Interviewer: The target is the twitching motility protein PilT from Actinomycetota: MRHLVLDNEAVRALLSTRSSDRKRAVVVEAIAAANGRRVVPTAVRGEAGWRRTDPKSANANRLVAVDDELDRVGADRVVQLRSAVRAASVVDASIALAAERVGAGDDVVEVLTSDAVDLQALAAHARVRVDVVVL

The starting minibinder is: SRREIYRRYDAELRRRPFAIAAEVLAELDELDAAGDGDDPDLVLEVEGREVDEYLRVQDELEAAYRRALAQ

Computed backbone of the complex, before any changes:
Amino acid sequence: MRHLVLDNEAVRALLSTRSSDRKRAVVVEAIAAANGRRVVPTAVRGEAGWRRTDPKSANANRLVAVDDELDRVGADRVVQLRSAVRAASVVDASIALAAERVGAGDDVVEVLTSDAVDLQALAAHARVRVDVVVL
Amino acid sequence: SRREIYRRYDAELRRRPFAIAAEVLAELDELDAAGDGDDPDLVLEVEGREVDEYLRVQDELEAAYRRALAQ
Repeated sequence: MRHLVLDNEAVRALLSTRSSDRKRAVVVEAIAAANGRRVVPTAVRGEAGWRRTDPKSANANRLVAVDDELDRVGADRVVQLRSAVRAASVVDASIALAAERVGAGDDVVEVLTSDAVDLQALAAHARVRVDVVVL
Repeated sequence: SRREIYRRYDAELRRRPFAIAAEVLAELDELDAAGDGDDPDLVLEVEGREVDEYLRVQDELEAAYRRALAQ
């Protein structure tokens, strides 16, 4: 199966209300083509400004309804990931953690980003297969 | 086989959304031409119909996949 975890750039594209924004179409196609789970880390929503109660978020809420919360156990895993990839932010490590939580077996977890360097390094330390896809 | 049934399902999940996106981009271009491209309510309305169609297609294809596995 193919799962999807949203990063900050994917969220910003998804929330765009400008008719000329073509990145949104790329993100929506990837969401529609995902046959597994689709999640957004709560840290990503916070950084990208995704408030689920905002009427402008209605379409995004329908496309990706599930959050991945950074809980107590998840925080310890974020520390481990950032120890392995010292340049990685808490938000980047939260994306890798979300991927570990949705992935299983031979499944693939895709992450859509415009800045792949730290996420690719984190993917090498993830307990699941993570494909970093550049927007 | 199960693998071939999955491959067909996955191919349709990639193909069908592409056609929907092309239609939606054309509708958004029409909003731009009319001077309405910065109206968030109109953009959200076009995009809401897009979301309706994507979710319907996903449900349709998943149901067909499940029926094929059961045969």

All structures and outcomes here are computed predictions, unverified by measurement.

Does the binder substitution D52N weaken or strengthen association with the target?

Designer: It is predicted to weaken it greatly. D52, in the binder's second helix, forms a salt bridge with target R62. Asparagine still hydrogen-bonds there, so the missing charge is the likely cost. Binder Q58 also loses contacts with target I31 and A32. The starting design remains the template, the best so far.

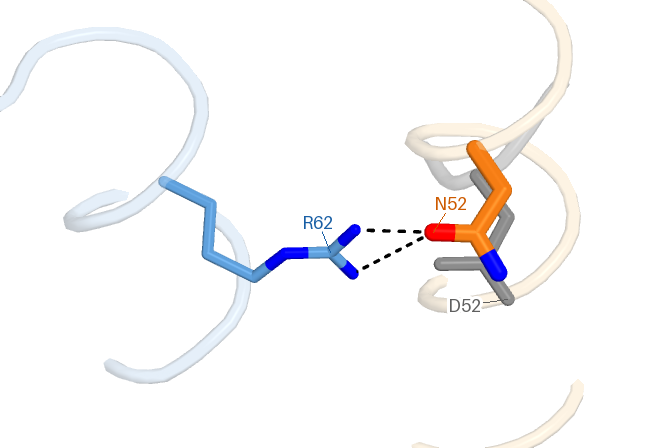
D52N beside target R62, with the old side chain gray, the new one orange and target residues blue. The close-ups each come from a single predicted structure, whose polar contacts are dashed; only those that persist from model to model count as bonds in the text.

Interviewer: Is F18Y+D32E a gain or a loss for binding?

Designer: Seemingly neither; a predicted wash. In the first helix, either aromatic ring at 18 only grazes target E29, and either acid at 32 hydrogen-bonds to target S19. Neither substitution is kept.

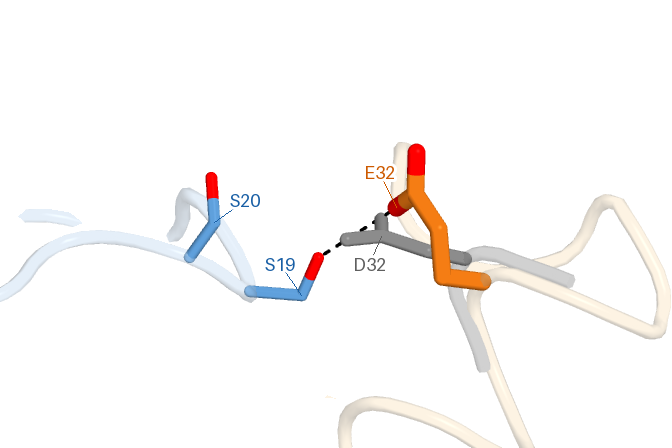
D32E beside target S19 and S20.

Interviewer: Does R14N+L28F leave binding unchanged?

Designer: No, predicted binding falls sharply. In the template's first helix, R14 sits near the like-charged target R2, and L28 rests against target S19. The mutant cannot be placed reliably, so contacts cannot tell us which substitution is responsible.

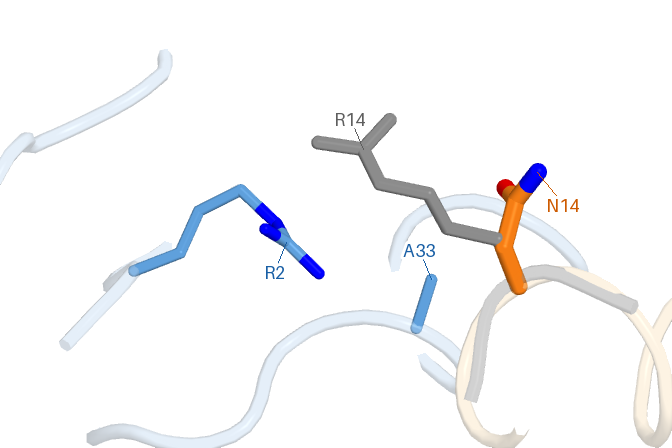
R14N, overlaid on the template's pose, with target R2 and A33.

Interviewer: Does F18H+P40E do anything to binding at all?

Designer: Yes, it is expected to strengthen it. Where F18 only brushed target E29, histidine packs and hydrogen-bonds. E40, in the second helix, keeps proline's packing against target T17, adding a hydrogen bond to it and a salt bridge to target K56. Binder A21 eases off E29. Both substitutions give polar target residues complementary partners, so neither gets sole credit. This becomes the template.

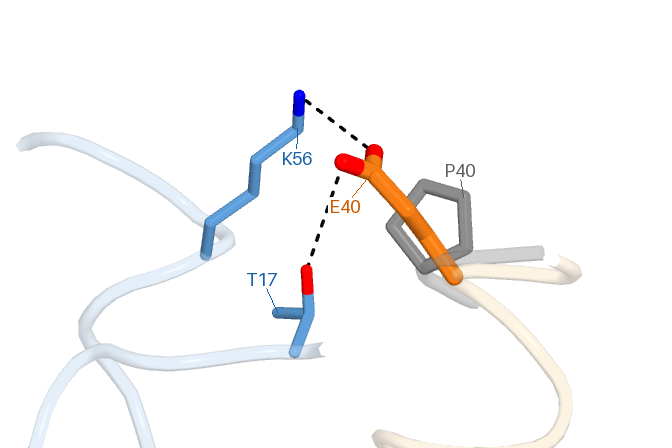
P40E beside target T17 and K56.

Interviewer: Sort L28V into one of three bins: stronger binder, weaker binder or no change.

Designer: Weaker binder, as modelled. Valine touches target S19 as leucine does, but binder E40 loses its hydrogen bond to target T17. A shorter, beta-branched side chain may suit this helix less well. L28 stays.

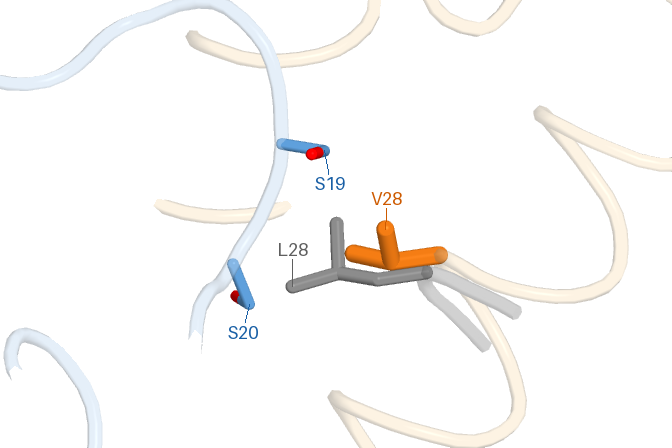
L28V beside target S19 and S20.

Interviewer: Is A21W+E40D better, worse or the same as the template?

Designer: Far worse, by prediction. A21, in the first helix, scarcely reaches target E29, while tryptophan lies against target R24 and V28. The shorter D40 keeps the salt bridge to target K56 but loses T17. Binder L25, G37 and L44 also lose contacts. Added bulk, reduced reach or both could be responsible.

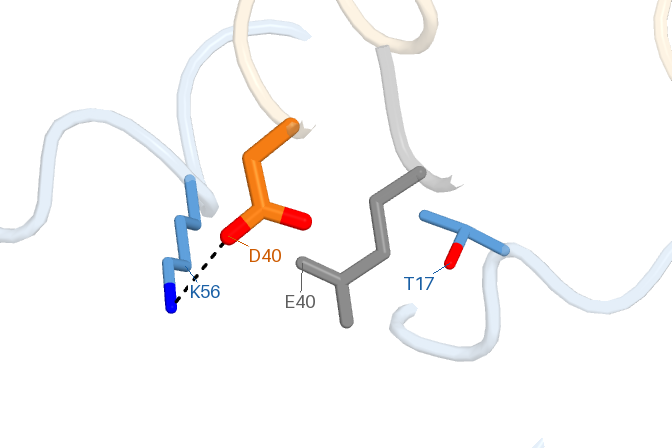
E40D beside target T17 and K56.

Interviewer: Does R14Q weaken or strengthen the association?

Designer: It is predicted to do neither. Glutamine removes the positive charge near target R2, but only skims target R2, E29 and A33. R14 stays, though it seems dispensable. That casts suspicion on L28F in the earlier pair, without clearing asparagine.

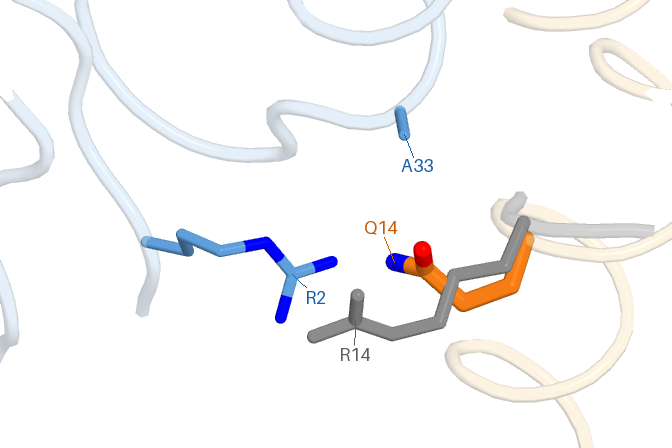
R14Q beside target R2 and A33.

Interviewer: Is G37P a gain or a loss, in your view?

Designer: Seemingly a wash in the model. G37, in the binder's loop, hydrogen-bonds through its backbone to target S19. Proline, which lacks a backbone NH, makes no lasting target contact. The contacts don't explain why that costs so little. G37 is retained.

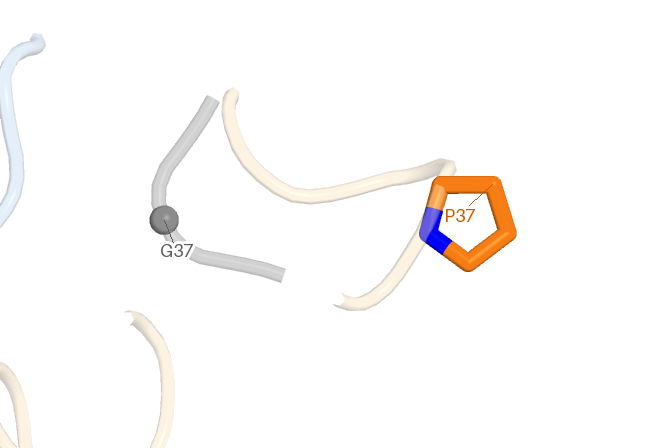
G37P, with the old binder overlaid on the new pose.

Interviewer: Does E50D leave binding unchanged?

Designer: No, computed binding drops steeply. E50, in the second helix, forms a salt bridge with target R24, and the mutant has no dependable docking position. Aspartate has the same charge but is one carbon shorter, suggesting that reach matters.

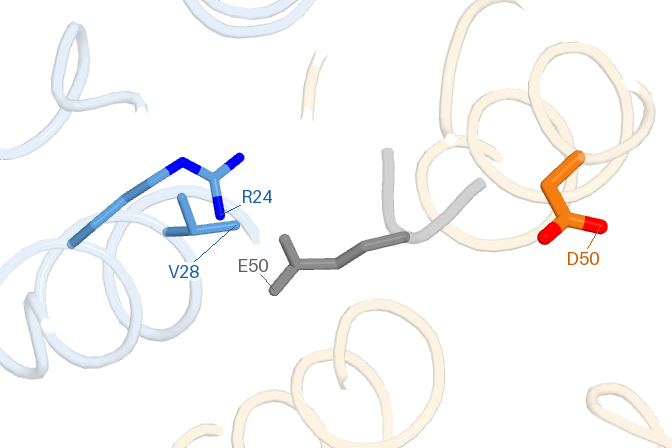
E50D, overlaid on the template's pose, with target R24 and V28.

Interviewer: Does E47T do anything to binding?

Designer: Not really, it's predicted to be neutral. E47, in the second helix, packs against target R24 and forms a salt bridge with it. Threonine keeps the packing and trades the bridge for a hydrogen bond to target N59, perhaps an even exchange. The template stands.

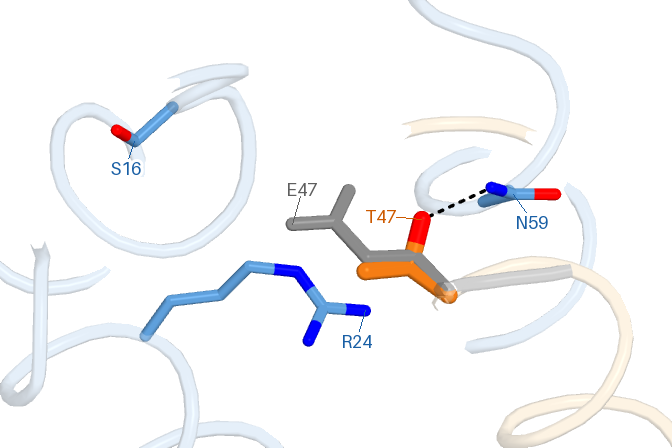
E47T among target S16, R24 and N59.

Interviewer: Which bin for P17Q: stronger, weaker or no change?

Designer: Stronger, as predicted. P17, in the first helix, simply rests on target A32. Glutamine packs against both A32 and A33 and hydrogen-bonds to the A32 backbone, which proline cannot do. It may also steady the helix. Binder Y6, D10 and R14 gain contacts with target M1, N35 and R2, respectively. P17Q joins the template.

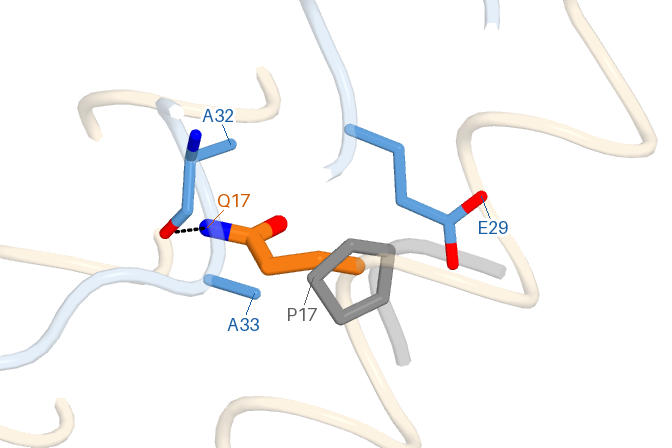
P17Q beside target E29, A32 and A33.

Interviewer: Is E47Q better, worse or the same as that template?

Designer: Better, in the model. Glutamine still lies against target R24, giving up the salt bridge and hydrogen-bonding to the backbone of target S16. Binder V43 loses its contact with target S19. Threonine also removed the charge, without benefit, so the new bond is the likelier explanation. E47Q is carried forward.

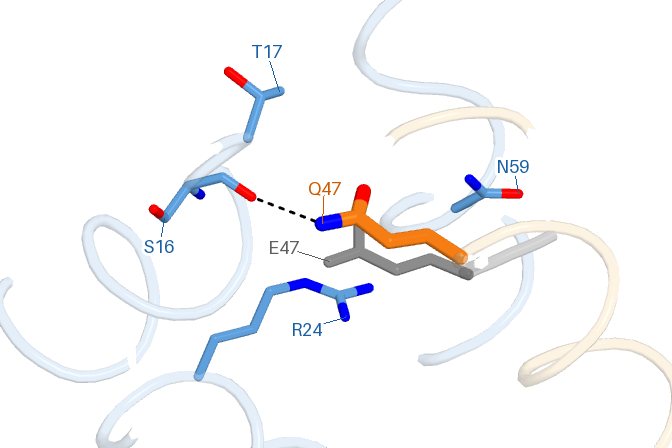
E47Q among target S16, T17, R24 and N59.

Interviewer: Does Y6L+E40Q weaken or strengthen the association?

Designer: It is expected to weaken it greatly. Y6, in the first helix, packs against target M1 and N35 and hydrogen-bonds to N35, which leucine hardly reaches. Q40 loses the hydrogen bond to target T17, and its link to target K56 drops from a salt bridge to a hydrogen bond. Binder Y9, D10 and L13 lose contacts too, though V43 and L44 gain some. The two substitutions' effects cannot be separated.

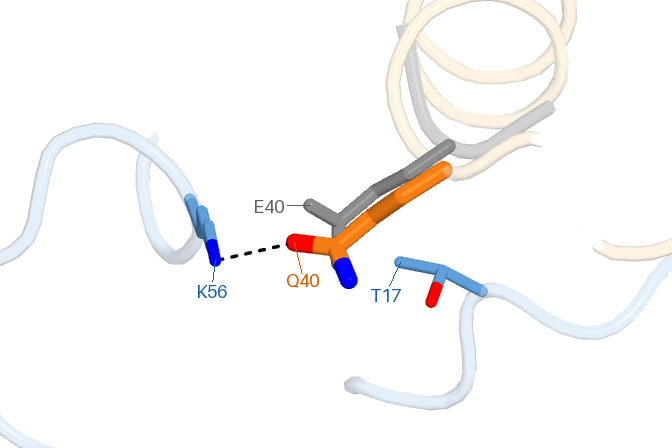
E40Q beside target T17 and K56.

Interviewer: Is H18N a gain or a loss?

Designer: Seemingly a large loss in predicted binding. Histidine packs against target E29 and hydrogen-bonds to it, whereas asparagine holds no consistent contact. Binder Y6, D10 and L13 also lose contacts with target N35. Since phenylalanine and tyrosine only grazed E29, histidine's particular shape and polarity appear to fit. H18 stays.

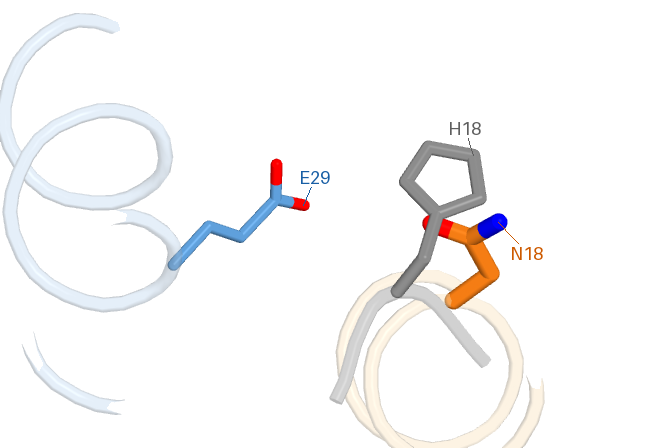
H18N beside target E29.

Interviewer: Does D32G leave binding unchanged?

Designer: Yes, about unchanged as computed. Glycine gives up aspartate's hydrogen bond to target S19, while binder L44 picks up packing against target K56. That bond seems to matter little, or its loss is offset. The template keeps D32.

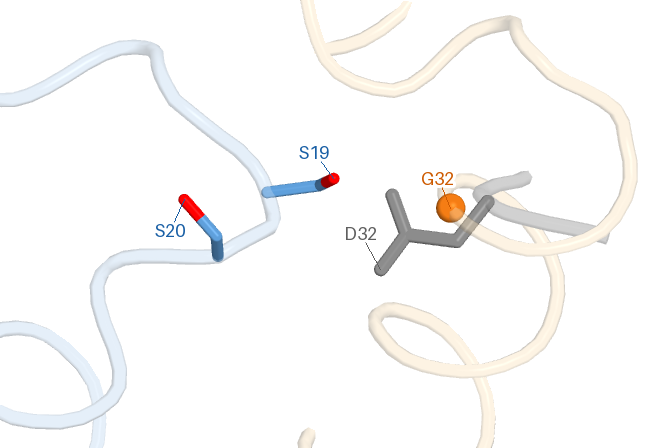
D32G beside target S19 and S20.

Interviewer: Does G48F do anything to binding at all?

Designer: Not really, it's modelled as neutral. G48, in the second helix, lies at the fringe of target N59 and R62. Phenylalanine settles against N59, and binder V43 regains target S19, but a hydrophobic ring may earn little on this polar patch. It is not kept.

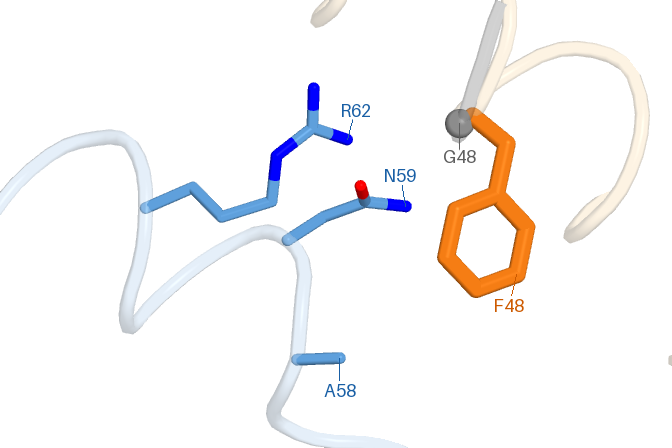
G48F beside target A58, N59 and R62.

Interviewer: Which design is best overall?

Designer: The one carrying P17Q+F18H+P40E+E47Q, predicted to bind far better than the start, with a confidently modelled interface: SRREIYRRYDAELRRRQHAIAAEVLAELDELDAAGDGDDEDLVLEVQGREVDEYLRVQDELEAAYRRALAQ

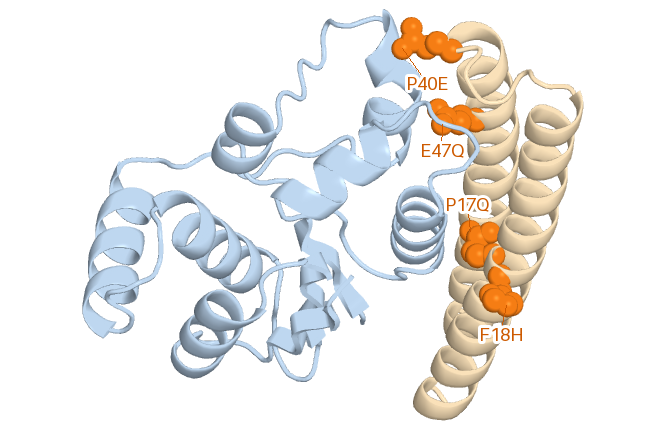
The final complex, with the target pale blue, the binder pale orange and side chains that differ from the start as orange spheres.

Interviewer: What does this target want from a binder?

Designer: The predictions favor polar side chains with the right reach. On the binder's first helix, that means glutamine at 17 for the target's A32 backbone and histidine at 18 for its E29. On the second, it means glutamine at 47 for the target's S16 backbone, glutamate at 50 for its R24, and aspartate at 52 for its R62. Glutamate at 40, spanning target T17 and K56, and tyrosine at 6, against target N35, also look favored, though only paired substitutions support them. Leucine is preferred at 28.

The predictions disfavor shortening binder E50, neutralizing D52, or putting asparagine at 18 or valine at 28, and possibly adding bulk at 21 or 28. Binder positions 14, 32, 37 and 48 each tolerate a single substitution but gain nothing from it.